# Fitting a minibinder to guanylate kinase

How does a small protein grip a surface where greasy side chains lie among charged ones? It has to cover the nonpolar patches while leaving nearby charges and backbone groups with either a partner or access to water. That is the problem posed by this guanylate kinase from Actinomycetota, and the candidate is a 63-residue minibinder. All structures and binding effects described here are computed predictions, not measurements.

Target sequence: MRRGRLIVVSGPSGAGKSTLIRAALDAVPQLAYSVSATTRAPRPGEVNGRDYIFLSREEFERWIREGRFLEWAEYSGNLYGTPAHRVEEYLESGLSVILEIELQGARKVRRKRPDAVMIFVRAPSLEETRRRLEGRATESEDAVQRRLATAVEEVAARDEFDCEVVNDDYERAREEMIEIMRRIVAGGDPC

Starting binder: MELSEEEKRILSDFLHENLGYPREFIEFFTDEALESKYEFLREAGIGEDFEDFYAEMDRARRQ

The two are predicted to dock like this:
């Protein structure tokens, strides 16, 4: 059995990463999913081991010292990290592993694992959306801010990621993500 | 190969506990997707934990 590939899926909150990852996990049997660890307290409805592995800060820092993270980073006063041991077991077993992580963590993975496949998921830009609507473009403050965020996202994808998936139409984006994942697990070029 | 309700439960628990799948993702999987995952795992023959899993699945199939 061929060693699996490490797959990083990143992108802004609300871009639909989880929905596209779920579609890939449904359609591509060779995949595993890595649950992140965090020092953030669970929110109502979150379950330890399902949403995150919830650790105290002391426990998290001990895991750092013991080398138990593939990557870790701090955001808004909390630590987030990818447990390394389970990832290596999956890869050696021939499963490709999806890491759903934010951009800072994705950059750390790229530096440590240059063979990792980096996928950026984003929402369509305001200009892409406007082209689909009949002549109803307006430049509200919210529209300007979304345009700026989109431009930053496009630069990140162009410079740092192997693939970009625009979640413009769910069925189209779903099929694109599944195809990318199939190429990855077959050992082919991701994009 | 069709999976019984008990087999689907066993497989779903395995996907969550051993392969990291969030349970809410598994809830959206079709029976065909679950069957495909089981076929892959069995063909791959992965790990000691997988041997216990396979024994449990085999027992469930005989019922």
């Amino acid at each position: 059995m061929r060693r699996g590939r490490l797959i990083v899926v990143s992108g802004p909150s609300g871009a639909g990463k989880s929905t596209l990852i779920r579609a890939a996990l449904d359609a591509v049997p060779q995949l595993a999913y890595s649950v992140s660890a965090t020092t953030r307290a669970p929110r109502p409805g979150e379950v330890n081991g399902r949403d995150y592995i919830f650790l105290s800060r002391e426990e998290f820092e001990r895991w750092i010292r013991e080398g138990r993270f593939l990557e870790w980073a701090e955001y808004s006063g909390n630590l987030y990290g990818t447990p390394a041991h389970r990832v290596e077991e999956y890869l050696e077993s021939g499963l490709s592993v999806i890491l759903e992580i934010e951009l800072q963590g994705a950059r750390k993975v790229r530096r440590k694992r240059p063979d990792a496949v980096m996928i950026f998921v984003r929402a369509p830009s305001l200009e892409e959306t406007r082209r689909r609507l009949e002549g109803r473009a307006t430049e509200s403050e919210d529209a300007v801010q979304r345009r700026l965020a989109t431009a930053v996202e496009e630069v990140a994808a162009r410079d740092e990621f192997d693939c970009e998936v625009v979640n413009d139409d769910y069925e189209r984006a779903r099929e694109e993500m599944i195809e990318i994942m199939r190429r990855i697990v077959a050992g082919g070029d991701p994009c | 190969m069709e999976l019984s309700e008990e087999e689907k439960r066993i497989l779903s628990d395995f996907l969550h506990e051993n392969l990291g799948y969030p349970r809410e993702f598994i809830e959206f999987f079709t029976d065909e997707a679950l069957e495909s995952k089981y076929e892959f795992l069995r063909e791959a023959g992965i790990g000691e934990d997988f041997e216990d899993f396979y024994a449990e699945m085999d027992r469930a199939r005989r019922q």

Each variant is compared with the working design, the best one so far. Edits always refer to binder residues. The starting binder has no reliably modelled position on the target, so its residues have no contacts that can be trusted.

## R23->K + K37->R

Does it matter which basic side chain sits where? R23 in the binder's second helix and K37 in its third trade identities, preserving the charge. The modelled interface deteriorates. The variant also lacks a dependable pose, so contacts cannot say why, and the start remains the working design.

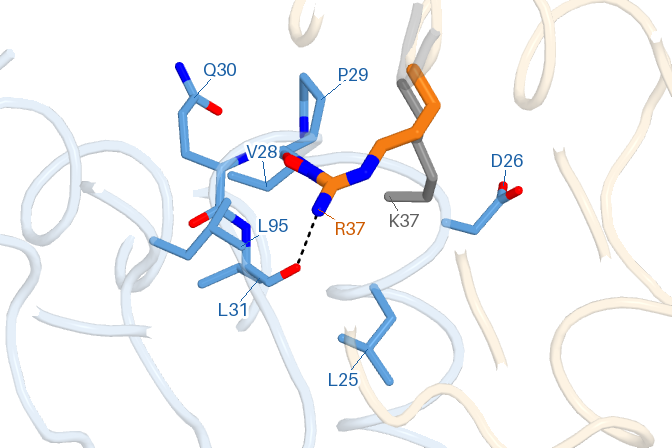
K37->R near target L25, D26 and P29, with the old side chain gray, the new one orange and target residues blue. Dashes in these pictures mark polar contacts in a single prediction; the discussion ignores those that don't recur across predictions.

## E17->L + F25->Q

What if a greasy side chain is added in one place and removed in another? The first helix exchanges acidic E17 for leucine, and the second exchanges aromatic F25 for glutamine. Predicted binding is weaker. The placement stays uncertain, and neither edit is kept.

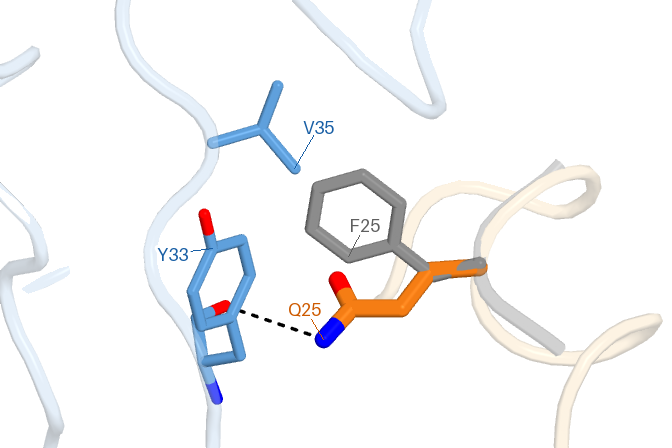
F25->Q with target Y33 and V35, the old binder overlaid on the new pose.

## F29->Y + K37->N

How does the binder respond to neutral hydrogen-bonding groups? Loop residue F29 gains a hydroxyl, while K37 becomes a shorter, uncharged amide. This variant is predicted to bind more weakly, with no credible contacts to explain it.

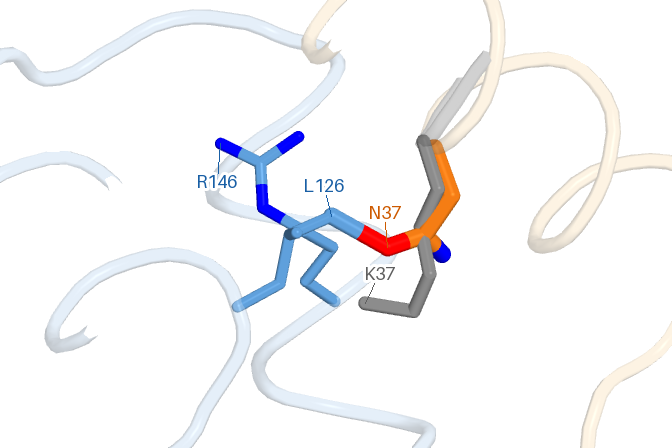
K37->N with target L126 and R146, the old binder superimposed on the new pose.

## F25->Q + F29->V

What happens when two nearby rings go together? F25 turns polar, and F29 shrinks to a branched aliphatic side chain. The modelled interface deteriorates. Lost nonpolar surface could be the cause, though without a settled pose that is a guess.

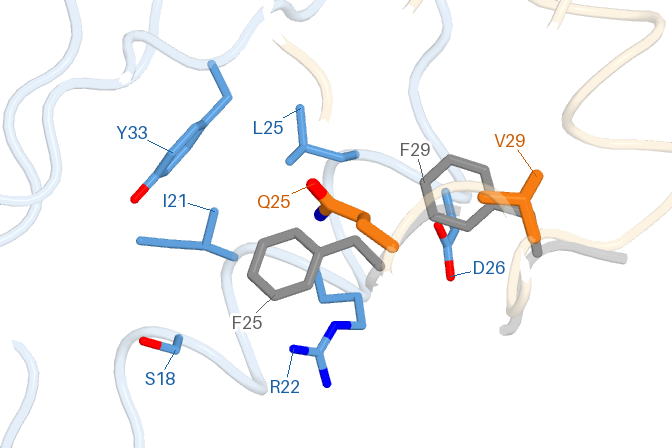
F25->Q + F29->V among target S18, I21, R22, L25 and D26.

## G20->W + P22->W

Is there room for large rings in the loop after the first helix? Tryptophans replace G20 and P22. The prediction is weaker binding, and the pose is still unresolved. Glycine and proline often shape turns, so the edits may disturb the loop itself.

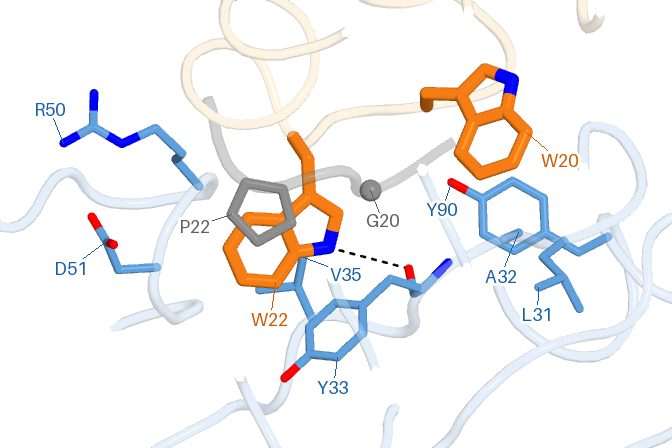
G20->W + P22->W near target Y33, V35, R50 and Y90.

## F29->Y + A33->M

Does modest extra bulk make a difference? Tyrosine at 29 is paired with a long, flexible methionine in place of A33 in the third helix. The modelled interface gets worse. No trustworthy placement emerges to show which edit is responsible.

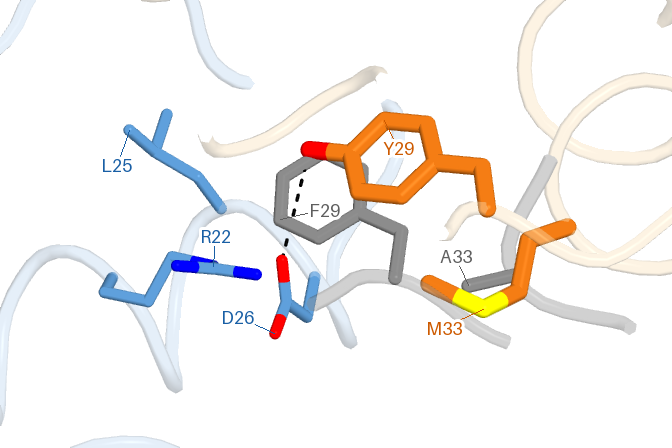
F29->Y + A33->M beside target R22, L25 and D26.

## G20->S + R23->E

What does a charge reversal do? R23 becomes acidic, and flexible G20 acquires a small polar side chain. Binding is predicted to weaken. The pose is too uncertain to tie this to any particular target charge.

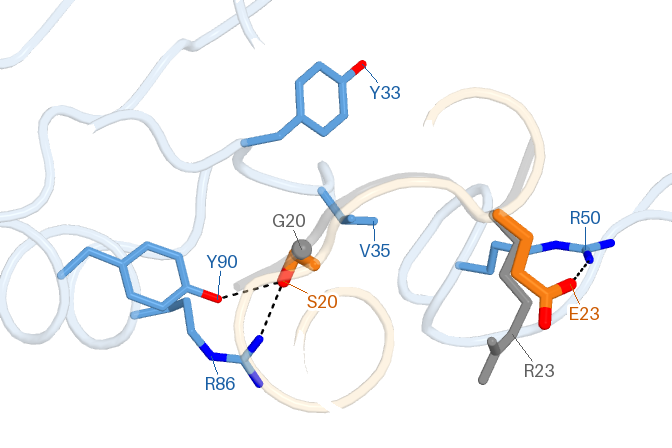
G20->S + R23->E with target Y33, R50, R86 and Y90.

## R23->L + F40->H

And if that charge is simply removed? R23 becomes leucine, while F40 in the third helix takes a smaller, more polar ring. The modelled interface deteriorates, again without interpretable contacts. The working design is still the starting sequence.

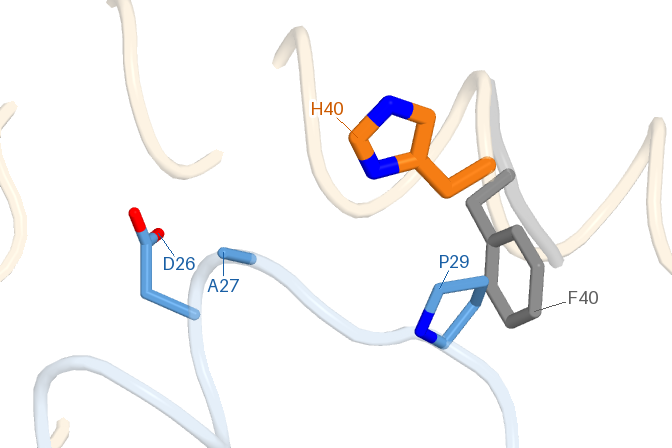
F40->H near target D26, A27 and P29, the old binder laid over the new pose.

## F25->Y + F40->Y

How much can a hydroxyl change? F25 and F40, neither with known partners, each keep their ring and gain one. Predicted binding is about the same, so the edits are not carried forward.

The model does now place the binder, however. Its Y25 rests on target R22 and L25, and its Y40 lies against target P29 and Q30 while hydrogen bonding to the backbone of target G94. A defined pose evidently need not mean tighter predicted binding.

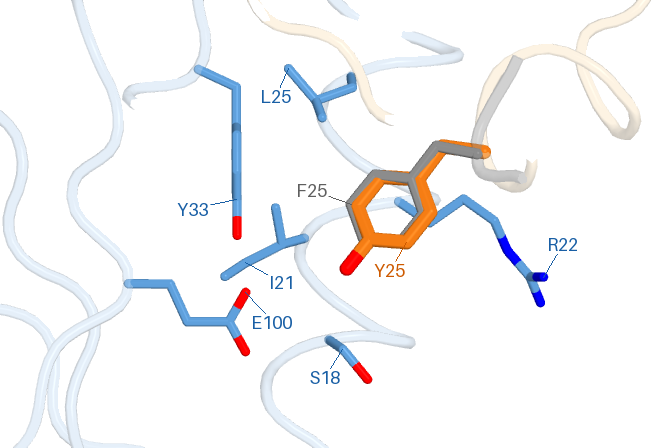
F25->Y surrounded by target S18, I21, R22, L25, Y33 and E100.

## L11->A + I46->L

What about purely aliphatic edits? L11 in the first helix is trimmed to alanine, and loop residue I46 has its branch moved. The variant is predicted to bind more weakly and has no reliable pose. Trimming the leucine might loosen the binder's own core, but no contacts test that idea.

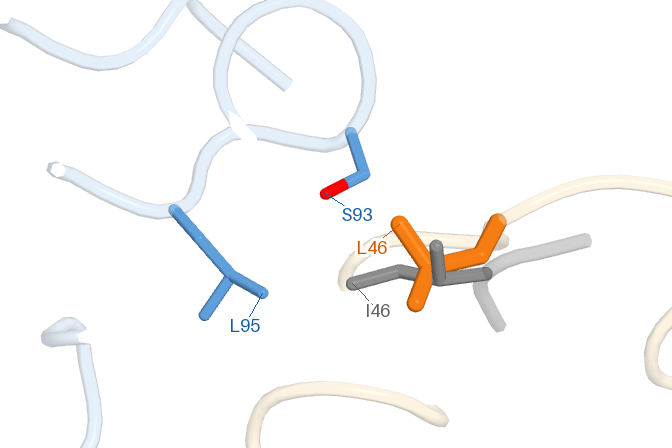
I46->L next to target S93 and L95.

## E17->Y + F29->N

Can one ring stand in for another elsewhere? Tyrosine replaces E17, and a small amide replaces F29. The modelled interface deteriorates, and an ill-defined pose leaves the cause open.

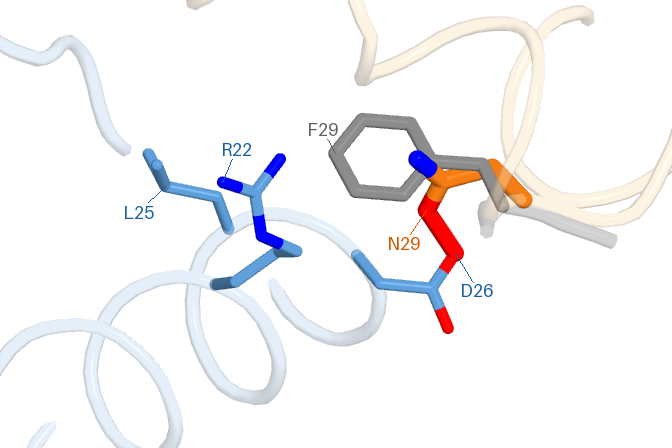
F29->N with target R22, L25 and D26.

## H16->N + F25->Y

How does tyrosine at 25 fare in different company? Here it comes with an asparagine for H16 in the first helix, and neither old residue has established contacts. The modelled interface improves, and this variant becomes the working design.

Binder N16 only grazes target R50. Binder Y25 nestles against target S18, R22 and L25 and hydrogen bonds to target E100. Tyrosine plausibly suits this spot because it offers both a ring for packing and a hydroxyl for the carboxylate, whereas phenylalanine lacks the hydroxyl and glutamine the ring. Still, its earlier pairing brought no gain, so it cannot take sole credit.

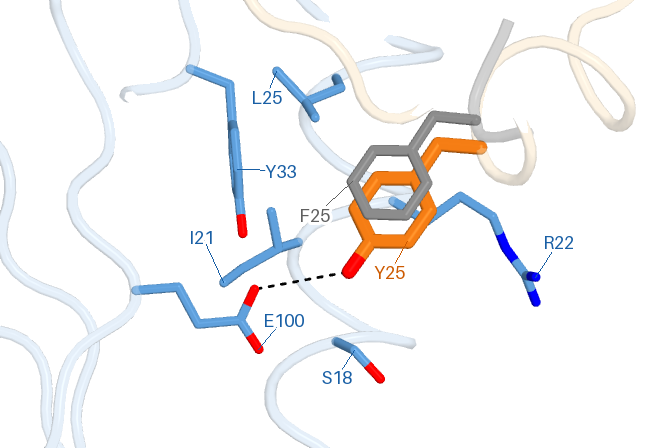
F25->Y amid target S18, R22, L25 and E100.

## E17->K + N18->H

What follows from reversing a paired charge? In the working design, binder E17 forms a salt bridge with target R50, and its neighbor N18 hydrogen bonds through its backbone to target Y90. With lysine and histidine in their places, the binder is predicted to bind far more tightly. Both edits join the working design.

Locally this is puzzling: binder K17 lies against target R50, like charge beside like, and H18 merely retains the backbone bond. Elsewhere, though, binder R23 is no longer crowded against target R50. It forms a salt bridge with target D51 and a hydrogen bond to the backbone of target G45, while the backbone of binder T30 bonds to target D26. This rearrangement probably outweighs the lost salt bridge, although which edit drives it is unknown.

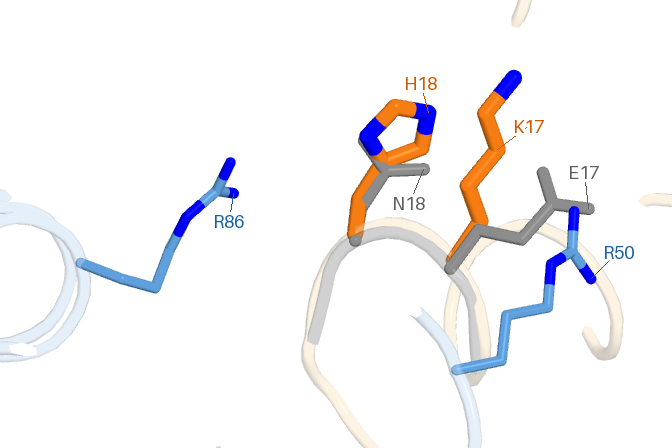
E17->K + N18->H with target R50 and R86.

## T30->R + F40->T

Can these contacts accommodate very different side chains? Binder loop residue T30 makes the backbone bond to target D26, and binder F40 covers target M1, P29 and Q30. With a long arginine at 30 and a small threonine at 40, the modelled interface deteriorates sharply.

Binder R30 hardly reaches target D26 despite their opposite charges, and T40 touches only target P29. Binder L19 also leaves target L95, and binder K37 stops packing on target D26. New contacts, from binder Y25 to target I21 and from K37 to the backbone of target V28, apparently cannot compensate. The edits are dropped.

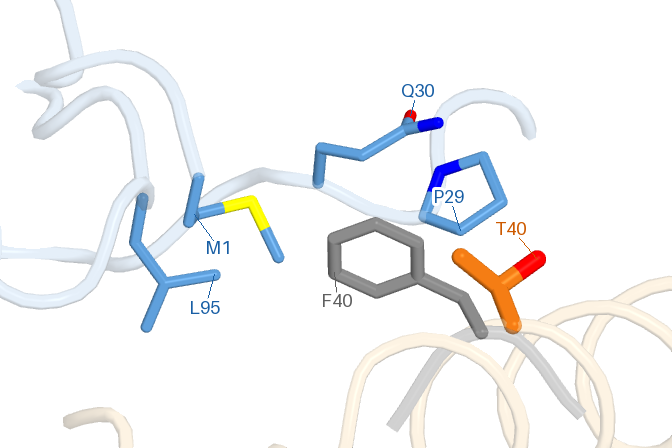
F40->T with target M1, P29, Q30 and L95.

## F40->H + I46->L

What if the shapes stay similar? Histidine replaces F40 on the target's M1, P29 and Q30 patch, and leucine replaces binder I46, which rests on target L95. Predicted binding is much weaker, and the working design stands.

Binder L46 still meets target L95, but H40 loses target M1, and binder T30 loses its backbone bond. A smaller, more polar ring may cover this patch poorly, though the leucine cannot be cleared of blame.

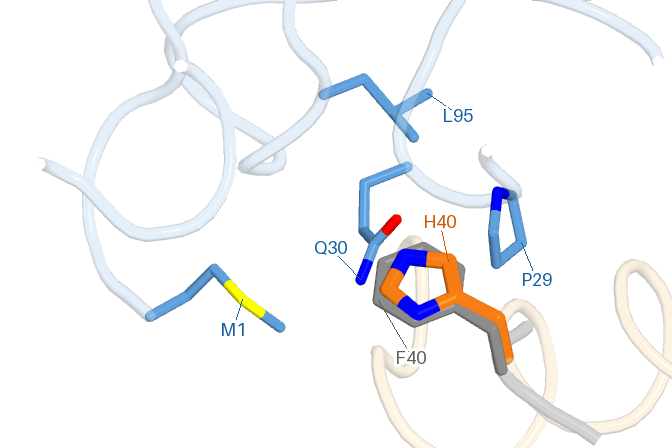
F40->H against target M1, P29, Q30 and L95.

## A33->T + F40->H

How does that histidine behave with another partner? Binder A33, which sits against target D26, grows into threonine as F40 again gives up its place on the M1, P29 and Q30 patch. The modelled interface deteriorates greatly, so neither edit is kept.

Binder T33 stays on target D26, but H40 reaches only target P29. The T30 backbone bond disappears, as does the packing of binder L19 on target L95 and binder Y21 on target L31. Binder Y21, Y25 and F29 pick up other contacts, suggesting that the binder shifts into a poorer fit.

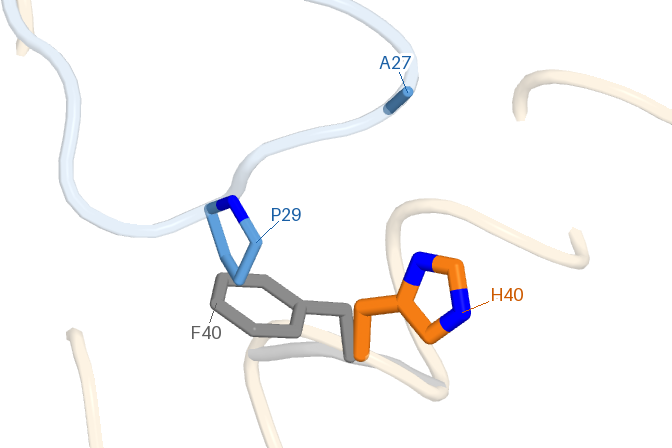
F40->H near target A27 and P29, the old binder overlaid on the new pose.

## What this target wants from a binder

The best design carries H16->N + E17->K + N18->H + F25->Y. It has a confidently modelled interface and is predicted to bind far more tightly than the start.

Final binder: MELSEEEKRILSDFLNKHLGYPREYIEFFTDEALESKYEFLREAGIGEDFEDFYAEMDRARRQ

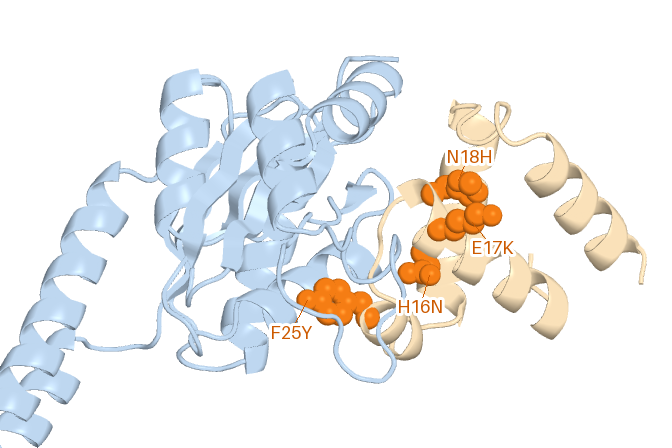
The whole final complex, with the target pale blue, the binder pale orange and side chains that differ from the start as orange spheres.

The predictions favor tyrosine at binder position 25, packed on target S18, R22 and L25 and bonded to E100. They favor phenylalanine at 40, over target M1, P29 and Q30, although tyrosine may be tolerated. Hydrophobic binder residues fill in around them: L19 and I46 on target L95, Y21 on target L25 and L31, and F29 on target L25 and D26.

Around the charged target loop, the favored arrangement pairs binder R23 with target D51, and binder D13 and N16 with target R50. Binder K17 and H18 are favored as a pair, even with the lysine near R50. Backbone hydrogen bonds add register, linking binder H18, L19 and T30 to target Y90, Y33 and D26, respectively.

The predictions disfavor small or polar replacements at 40, glutamine at 25, and the substitutions tried at 23 and 29, though each came with a second edit. They also caution against judging a charge pair in isolation, since the largest predicted gain comes with one salt bridge lost and another formed elsewhere.